# Mutations at the interface between a minibinder and QueH

An arginine stands out at this site on the bacterial epoxyqueuosine reductase QueH, offering a binder both a long charged side chain and backbone groups for hydrogen bonding. Here an 89-residue minibinder meets the site mainly through its third and fourth helices. All structures and binding effects are predictions, and none is measured.

Target sequence: MKDKLLLHSCCAACSIYVLQQLMSDWDLTVYFYDPNIHPRQEYNQRRDEMKAYCEKLKLDFLEGPYDTKKWLEKTKGLEQEPEKGKRCDICFDLRLGETARLAQAENFAAFATVLTISPHKDAKKISLIGQKLSQIFGVDFLDRDWKKNDGFKIACDLSKQENFYRQNYCGCLYSKKVYKLASSKNSTNLSAL

Starting binder: MTQEEMKKALEKMEKKIDQMSDELKDLFKVFKIFFKKSETGKFTEEDKEAFVKLFKKLYIADALNGEDELAEDLIILVEKFAEKHFINQ

The predicted pose of the binder on its target:
Amino acid sequence: MKDKLLLHSCCAACSIYVLQQLMSDWDLTVYFYDPNIHPRQEYNQRRDEMKAYCEKLKLDFLEGPYDTKKWLEKTKGLEQEPEKGKRCDICFDLRLGETARLAQAENFAAFATVLTISPHKDAKKISLIGQKLSQIFGVDFLDRDWKKNDGFKIACDLSKQENFYRQNYCGCLYSKKVYKLASSKNSTNLSAL
Amino acid sequence: MTQEEMKKALEKMEKKIDQMSDELKDLFKVFKIFFKKSETGKFTEEDKEAFVKLFKKLYIADALNGEDELAEDLIILVEKFAEKHFINQ
Repeated sequence: MKDKLLLHSCCAACSIYVLQQLMSDWDLTVYFYDPNIHPRQEYNQRRDEMKAYCEKLKLDFLEGPYDTKKWLEKTKGLEQEPEKGKRCDICFDLRLGETARLAQAENFAAFATVLTISPHKDAKKISLIGQKLSQIFGVDFLDRDWKKNDGFKIACDLSKQENFYRQNYCGCLYSKKVYKLASSKNSTNLSAL
Repeated sequence: MTQEEMKKALEKMEKKIDQMSDELKDLFKVFKIFFKKSETGKFTEEDKEAFVKLFKKLYIADALNGEDELAEDLIILVEKFAEKHFINQ
């Protein structure tokens, strides 16, 4: 009998390679908890595609609450932070924290995240946050940098084969080009994968 | 999206204004001001700042008020407008 792993996911494209790496060793449940994704239509599109892919693979899928109010409160005052700055750290903590909480509450052996597949996300910060939450909730964090062994390129190739939706920003309202018009700072176009 | 296509979309949404929540009506009326200015003038830096505030308020309203097709339609239109007049000039 395989141990239960709760895997935080933000989209099918981010998850496809990670699922391939984990399915043989773990009893996976995919947990879509991403209150950072705006607008709601983008959230629905990413959620629905991830759910459909889990159904195709006969994997359990759970949707967390769309806690946008909580996310807005936690990120208040950080709207002008650069990408990979304090706002992103809070966003990782919020999403991984809820995943760790659910993993403890539902007796999962461990939790993990797909977030480290992205070259635009700081794998060391995510690792530190996950290890902290593991100590707080008393549940193991499966600490993986999914970029290793060309994982980002493989994920991109697999996503193309599945014809997954191509994202053009991380999902965060404050990462969109329109929001940065008034900042007078140069904005970098974010790749969501 | 062309300016004329955006104008037609705006007119279609105007016909549905009574179906909008009070908050969405207010945001739509503010957007109409920007749209009219795009036909007759140029945007100042103050206009850009006000537009970003509209953008933020619209996304927050969308996130907090549940699924609303009129809010979704307005977001699409506002994003296409921003691409044409602020980002891709």

Each candidate carries mutations in the binder and is compared with the reference, the best design so far.

## 1. E49→R/I60→A/I76→H

In the starting design, E49 rests on target A182, I60 meets target L72, and I76 grazes target Q41. The combination is predicted to strongly disfavor binding. It yields no reliable bound model, so the cause is unresolved, and the starting design remains the reference.

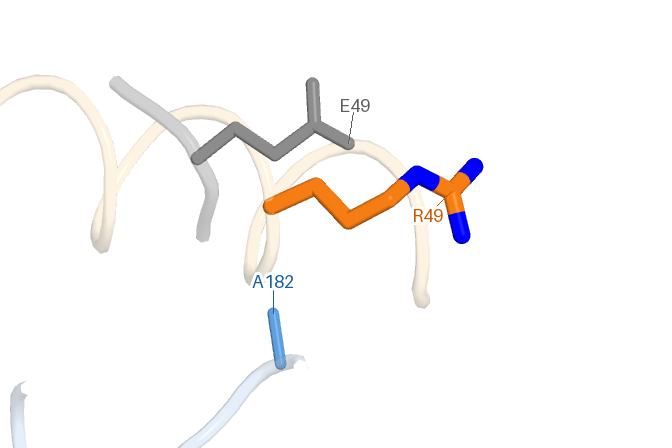
E49→R near target A182, with the old side chain gray, the new one orange and target residues blue. In every panel, a dashed line is a polar contact in that particular model; the description keeps to bonds found in a majority of the models.

## 2. K56→E

K56, in helix 3, forms a salt bridge with target E79 and lies against target Y174 and Y179. The computed verdict is improved binding, and this candidate becomes the reference.

The glutamate keeps both tyrosine contacts and adds a hydrogen bond to target Y174. Elsewhere, binder N65 gains a backbone hydrogen bond to target R40. These gains may outweigh the lost salt bridge and the like charge now close to target E79.

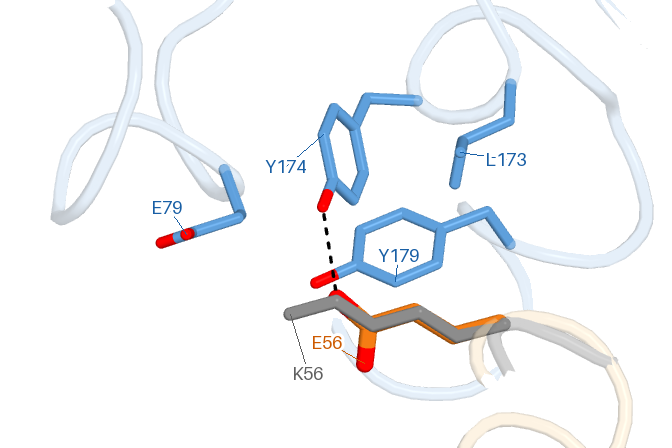
K56→E with target E79, L173, Y174 and Y179.

## 3. F51→R/Y59→V/I87→W

F51 touches target V178, Y59 spans target H38, P39 and L173, and I87, in helix 4, meets target K177. Were the binder to take on these mutations, the expected result would be a large loss of binding. No dependable complex emerges. A charge facing nonpolar target V178 could be costly, but the three effects cannot be separated. The reference stands.

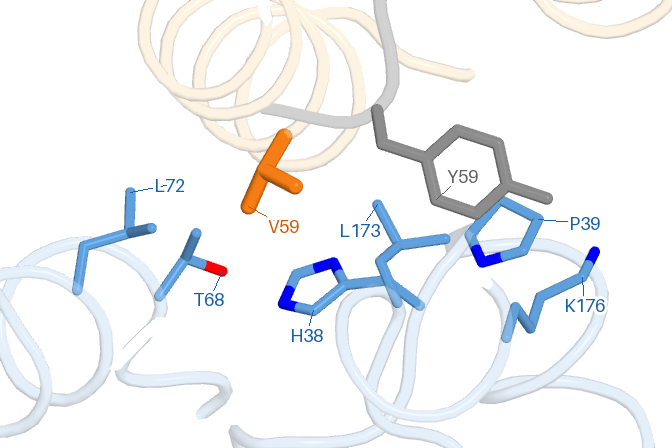
Y59→V with target residues including H38, P39 and L173.

## 4. E49→S/F55→Y/I60→A

Along helix 3, E49 contacts target A182, F55 sits against target K176, V178 and Y179, and I60 covers target L72. Predicted affinity falls sharply, and the mutations are dropped. The binder cannot be placed with confidence. I60→A also occurs in candidate 1, which hints at a cost of lost nonpolar packing, although neither candidate isolates it.

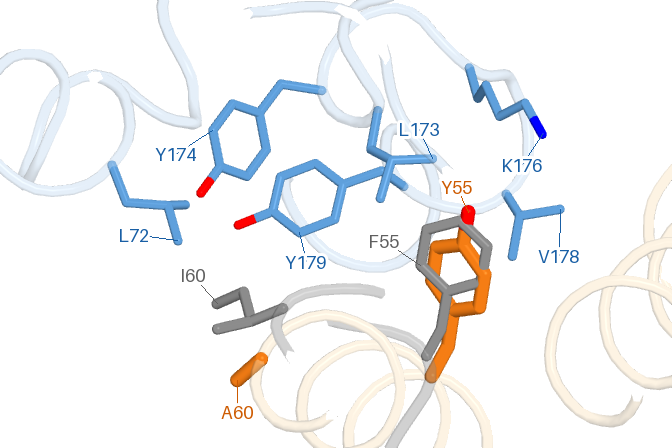
F55→Y/I60→A with target residues including L72, V178 and Y179.

## 5. V52→S/A63→G/E67→I

V52 touches target Y179, while A63 touches target T68 and hydrogen-bonds through its backbone to target R40. Loop residue E67 lies along that arginine and hydrogen-bonds to target N44. With these mutations in place, the modelled binder plausibly binds far worse, so the reference is kept. Its placement is uncertain. Reduced packing, a more flexible helix and a lost hydrogen bond could each contribute.

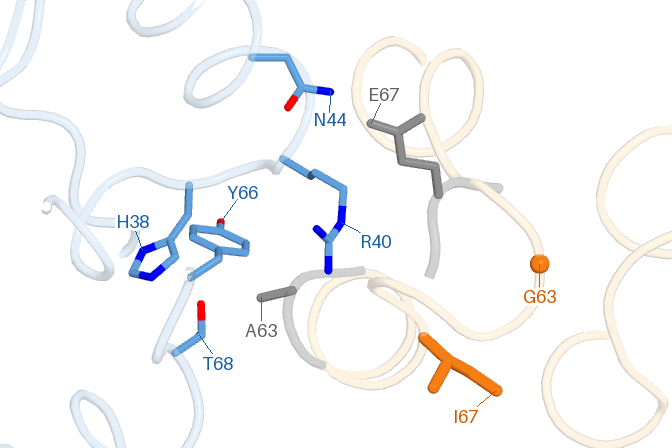
A63→G/E67→I laid onto the reference pose, with target R40, N44 and T68.

## 6. Y59→V/L64→T/F86→W

Y59 contacts target H38, P39 and L173, L64 contacts target K69 and L72, and F86, in helix 4, contacts target L181. Together the mutations are predicted to favor binding, and all three enter the reference.

V59 keeps target P39 and L173, T64 keeps target K69, and W86 stays on target L181. Binder F55 and I60 now also reach target L173, and binder V52 reaches target A182. Smaller side chains may let helix 3 settle more closely, though no single mutation can be credited. Y59→V, also present in candidate 3, is evidently acceptable in this combination.

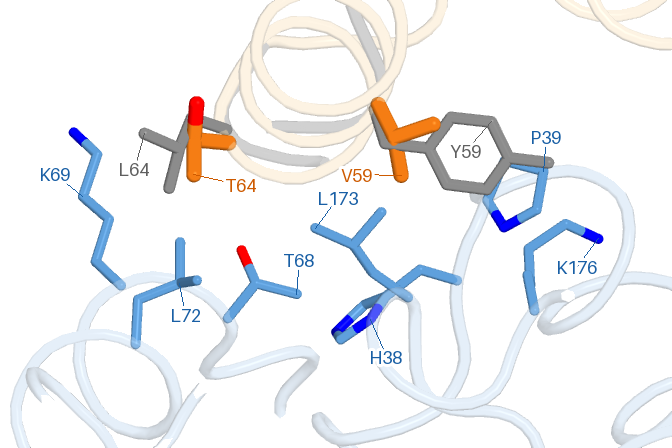
Y59→V/L64→T with target residues including P39, K69, L72 and L173.

## 7. K48→R/D62→P/I75→R

K48 touches target L181, D62 makes backbone hydrogen bonds with target R40, and I75 rests on target P39. The computed verdict is greatly reduced binding, and the reference is unchanged.

R48 hydrogen-bonds to the backbone of target L181 and R75 to target Q41, but P62 holds no stable contact. The binder shifts, and its F55 and E56 leave target Y179. Proline, which lacks an amide hydrogen and distorts helices, is a plausible contributor.

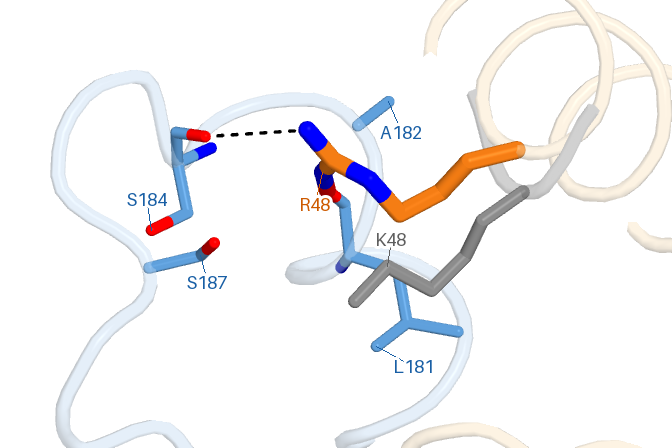
K48→R with target L181, A182, S184 and S187.

## 8. K48→R/V52→Q/D62→L

K48 meets target L181, V52 nestles among target Y179, L181 and A182, and D62 hydrogen-bonds with target R40. Adopting these mutations would bring a large predicted loss of binding, so none is retained. No trustworthy pose results. Glutamine may fit the valine's largely nonpolar niche poorly, and a leucine side chain cannot hydrogen-bond as aspartate does.

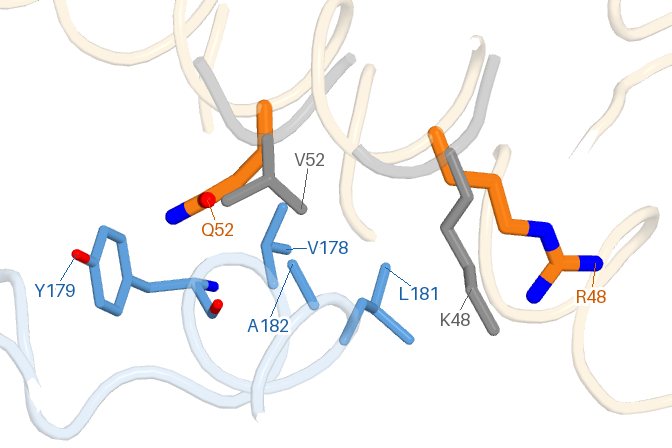
V52→Q/K48→R laid onto the reference pose, with target V178, Y179, L181 and A182.

## 9. E56→K/D62→E/E67→D

E56 hydrogen-bonds to target Y174, D62 to target R40, and E67 to target N44. Predicted affinity drops steeply, and the reference stays.

K56 recovers its salt bridge with target E79, and D67 forms one with target R40, whose backbone E62 still engages. However, the hydrogen bond to target Y174 disappears, as do backbone bonds from binder positions 62 and 65 to target R40 and from 63 to target T68. The salt bridges apparently fail to compensate, consistent with candidate 2.

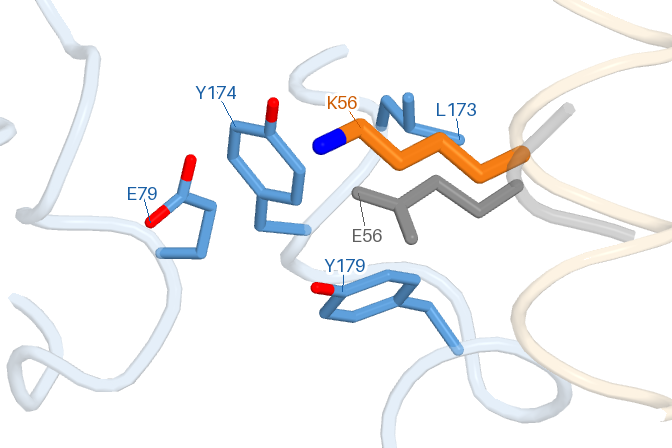
E56→K with target E79, L173, Y174 and Y179.

## 10. I75→T

I75, in helix 4, lies against target P39. With threonine in place, the binder is expected to bind worse, and isoleucine is kept. T75 still touches the proline, but a smaller, more polar side chain probably covers its ring less well. Backbone bonds from binder A63 to target T68 and binder N65 to target R40 also lapse.

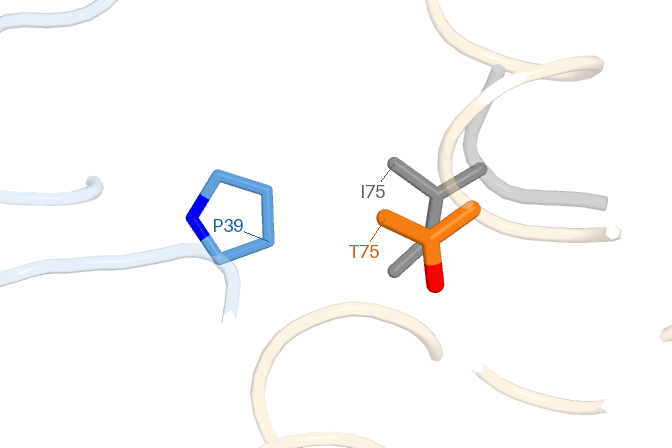
I75→T beside target P39.

## 11. V59→E/I60→V/A63→R

V59 and I60 share target L173 and touch target P39 and L72, respectively. A63 sits on target T68, with backbone bonds to it and to target R40. This set is predicted to strongly disfavor binding and is discarded. Without a credible pose, one can only infer that two larger, charged side chains may suit this close-packed stretch badly.

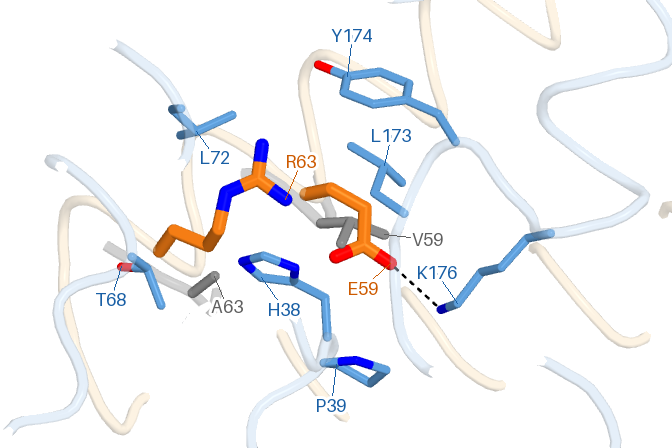
A63→R/V59→E with target residues including P39, T68 and L173.

## 12. V52→L

V52 contacts target Y179, L181 and A182. The modelled verdict is much weaker binding, so valine remains. Leucine keeps target Y179 and A182 but loses L181. Binder K48, E56 and I60 also lose contact with target L181, Y179 and L173, respectively, although other contacts form. One extra carbon and different branching seem enough to disturb the seating of helix 3.

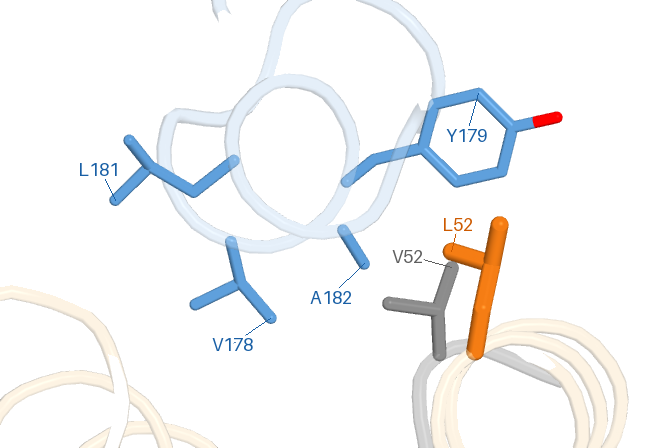
V52→L with target V178, Y179, L181 and A182.

## 13. E56→R/V59→Y/E67→D

E56 engages target Y174 and Y179, V59 target P39 and L173, and E67 target R40 and N44. Were these mutations adopted, a large loss of binding would be expected, and the reference holds.

R56 still hydrogen-bonds to target Y174, Y59 adds target H38 and K176, and D67 forms a salt bridge with target R40 but releases N44. Binder I60 leaves target L173, and binder D62 and A63 each lose a backbone bond. The bulkier residues may hinder close seating of the helix.

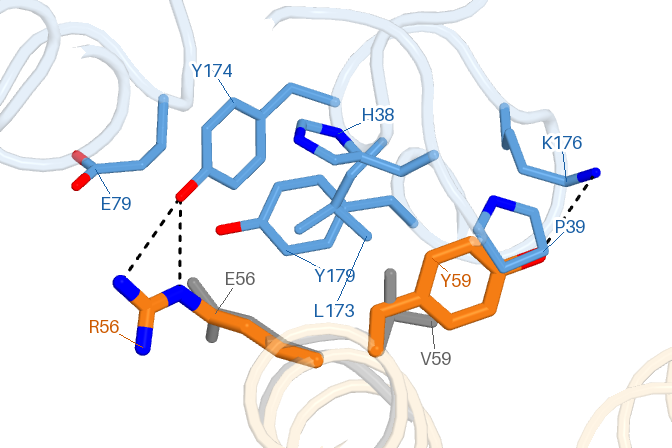
E56→R/V59→Y with target residues including H38, P39, Y174 and Y179.

## 14. E67→D

E67 reaches from the loop along target R40 to hydrogen-bond with target N44. Predicted affinity goes down, and glutamate is retained. The shorter aspartate trades those contacts for a salt bridge with target R40. Because the charge is unchanged, side-chain reach probably matters here.

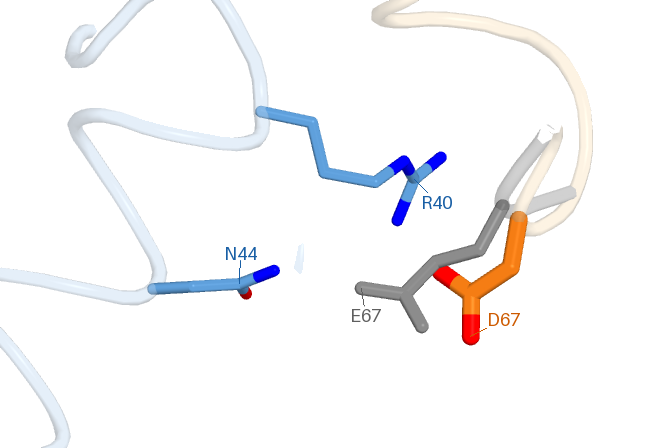
E67→D with target R40 and N44.

## 15. D62→Y

D62, near the end of helix 3, hydrogen-bonds to the backbone of target R40 and also engages that residue through its own backbone. With tyrosine in place, the binder is predicted to bind far worse, and the mutation is rejected. No reliable pose is found. A compact hydrogen-bond acceptor likely suits this spot, in keeping with the poor showing of candidates carrying proline, leucine or glutamate here.

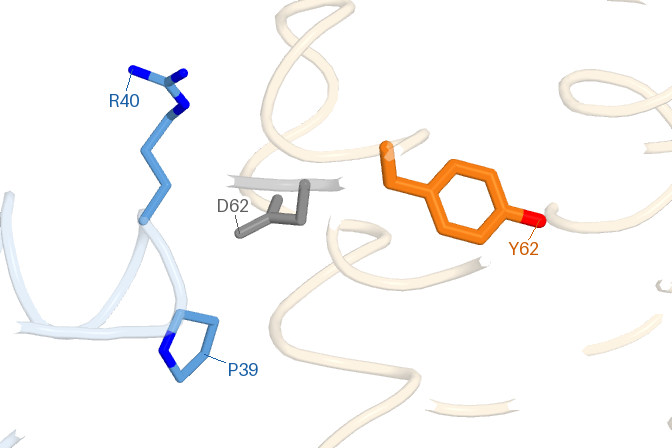
D62→Y laid onto the reference pose, with target P39 and R40.

## 16. I60→Y

I60 lies against target L72 and L173. Tyrosine here is predicted to strongly disfavor binding, leaving the reference unchanged. The bound arrangement is uncertain, but a large ring with a polar tip may fit the two leucines poorly.

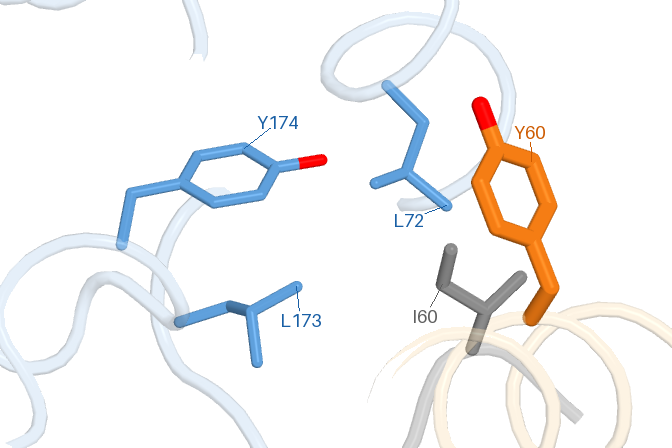
I60→Y with target L72, L173 and Y174.

## What the target favors

The best design is candidate 6, which carries K56→E/Y59→V/L64→T/F86→W. Its interface is modelled with confidence, and its predicted binding is far better than that of the starting design.

Final binder: MTQEEMKKALEKMEKKIDQMSDELKDLFKVFKIFFKKSETGKFTEEDKEAFVKLFEKLVIADATNGEDELAEDLIILVEKFAEKHWINQ

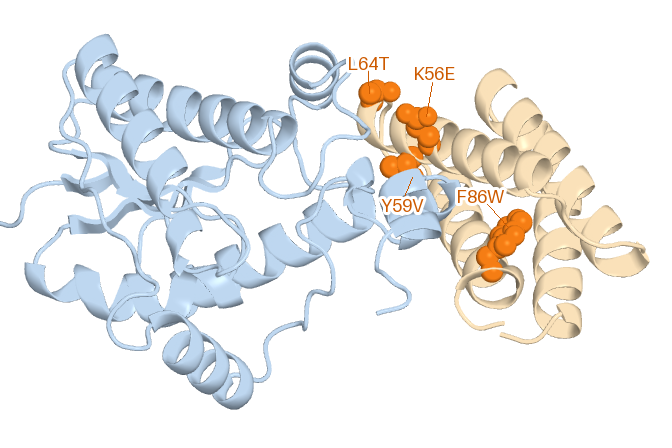
The final complex, with the target pale blue, the binder pale orange and side chains that differ from the start as orange spheres.

The predictions favor a closely fitted nonpolar face on binder helix 3: valine at 52 against target Y179, L181 and A182, phenylalanine retained at 55, and isoleucine at 60 against target L72 and L173. Binder V59, T64 and W86 are supported only as a group. On helix 4, isoleucine at 75 is preferred to threonine over target P39. Binder A82 and I87 cover target V178, and binder E79 pairs with target K176, though none of these three is tested alone.

Among the binder's polar residues, the predictions favor glutamate at 56 for target Y174, aspartate at 62 for the backbone of target R40, and glutamate at 67 for target R40 and N44, along with backbone bonds from positions 62, 63 and 65 to that arginine. They argue against added bulk at 52, 60 or 62, and against giving up fitted packing and hydrogen bonds merely to gain a salt bridge.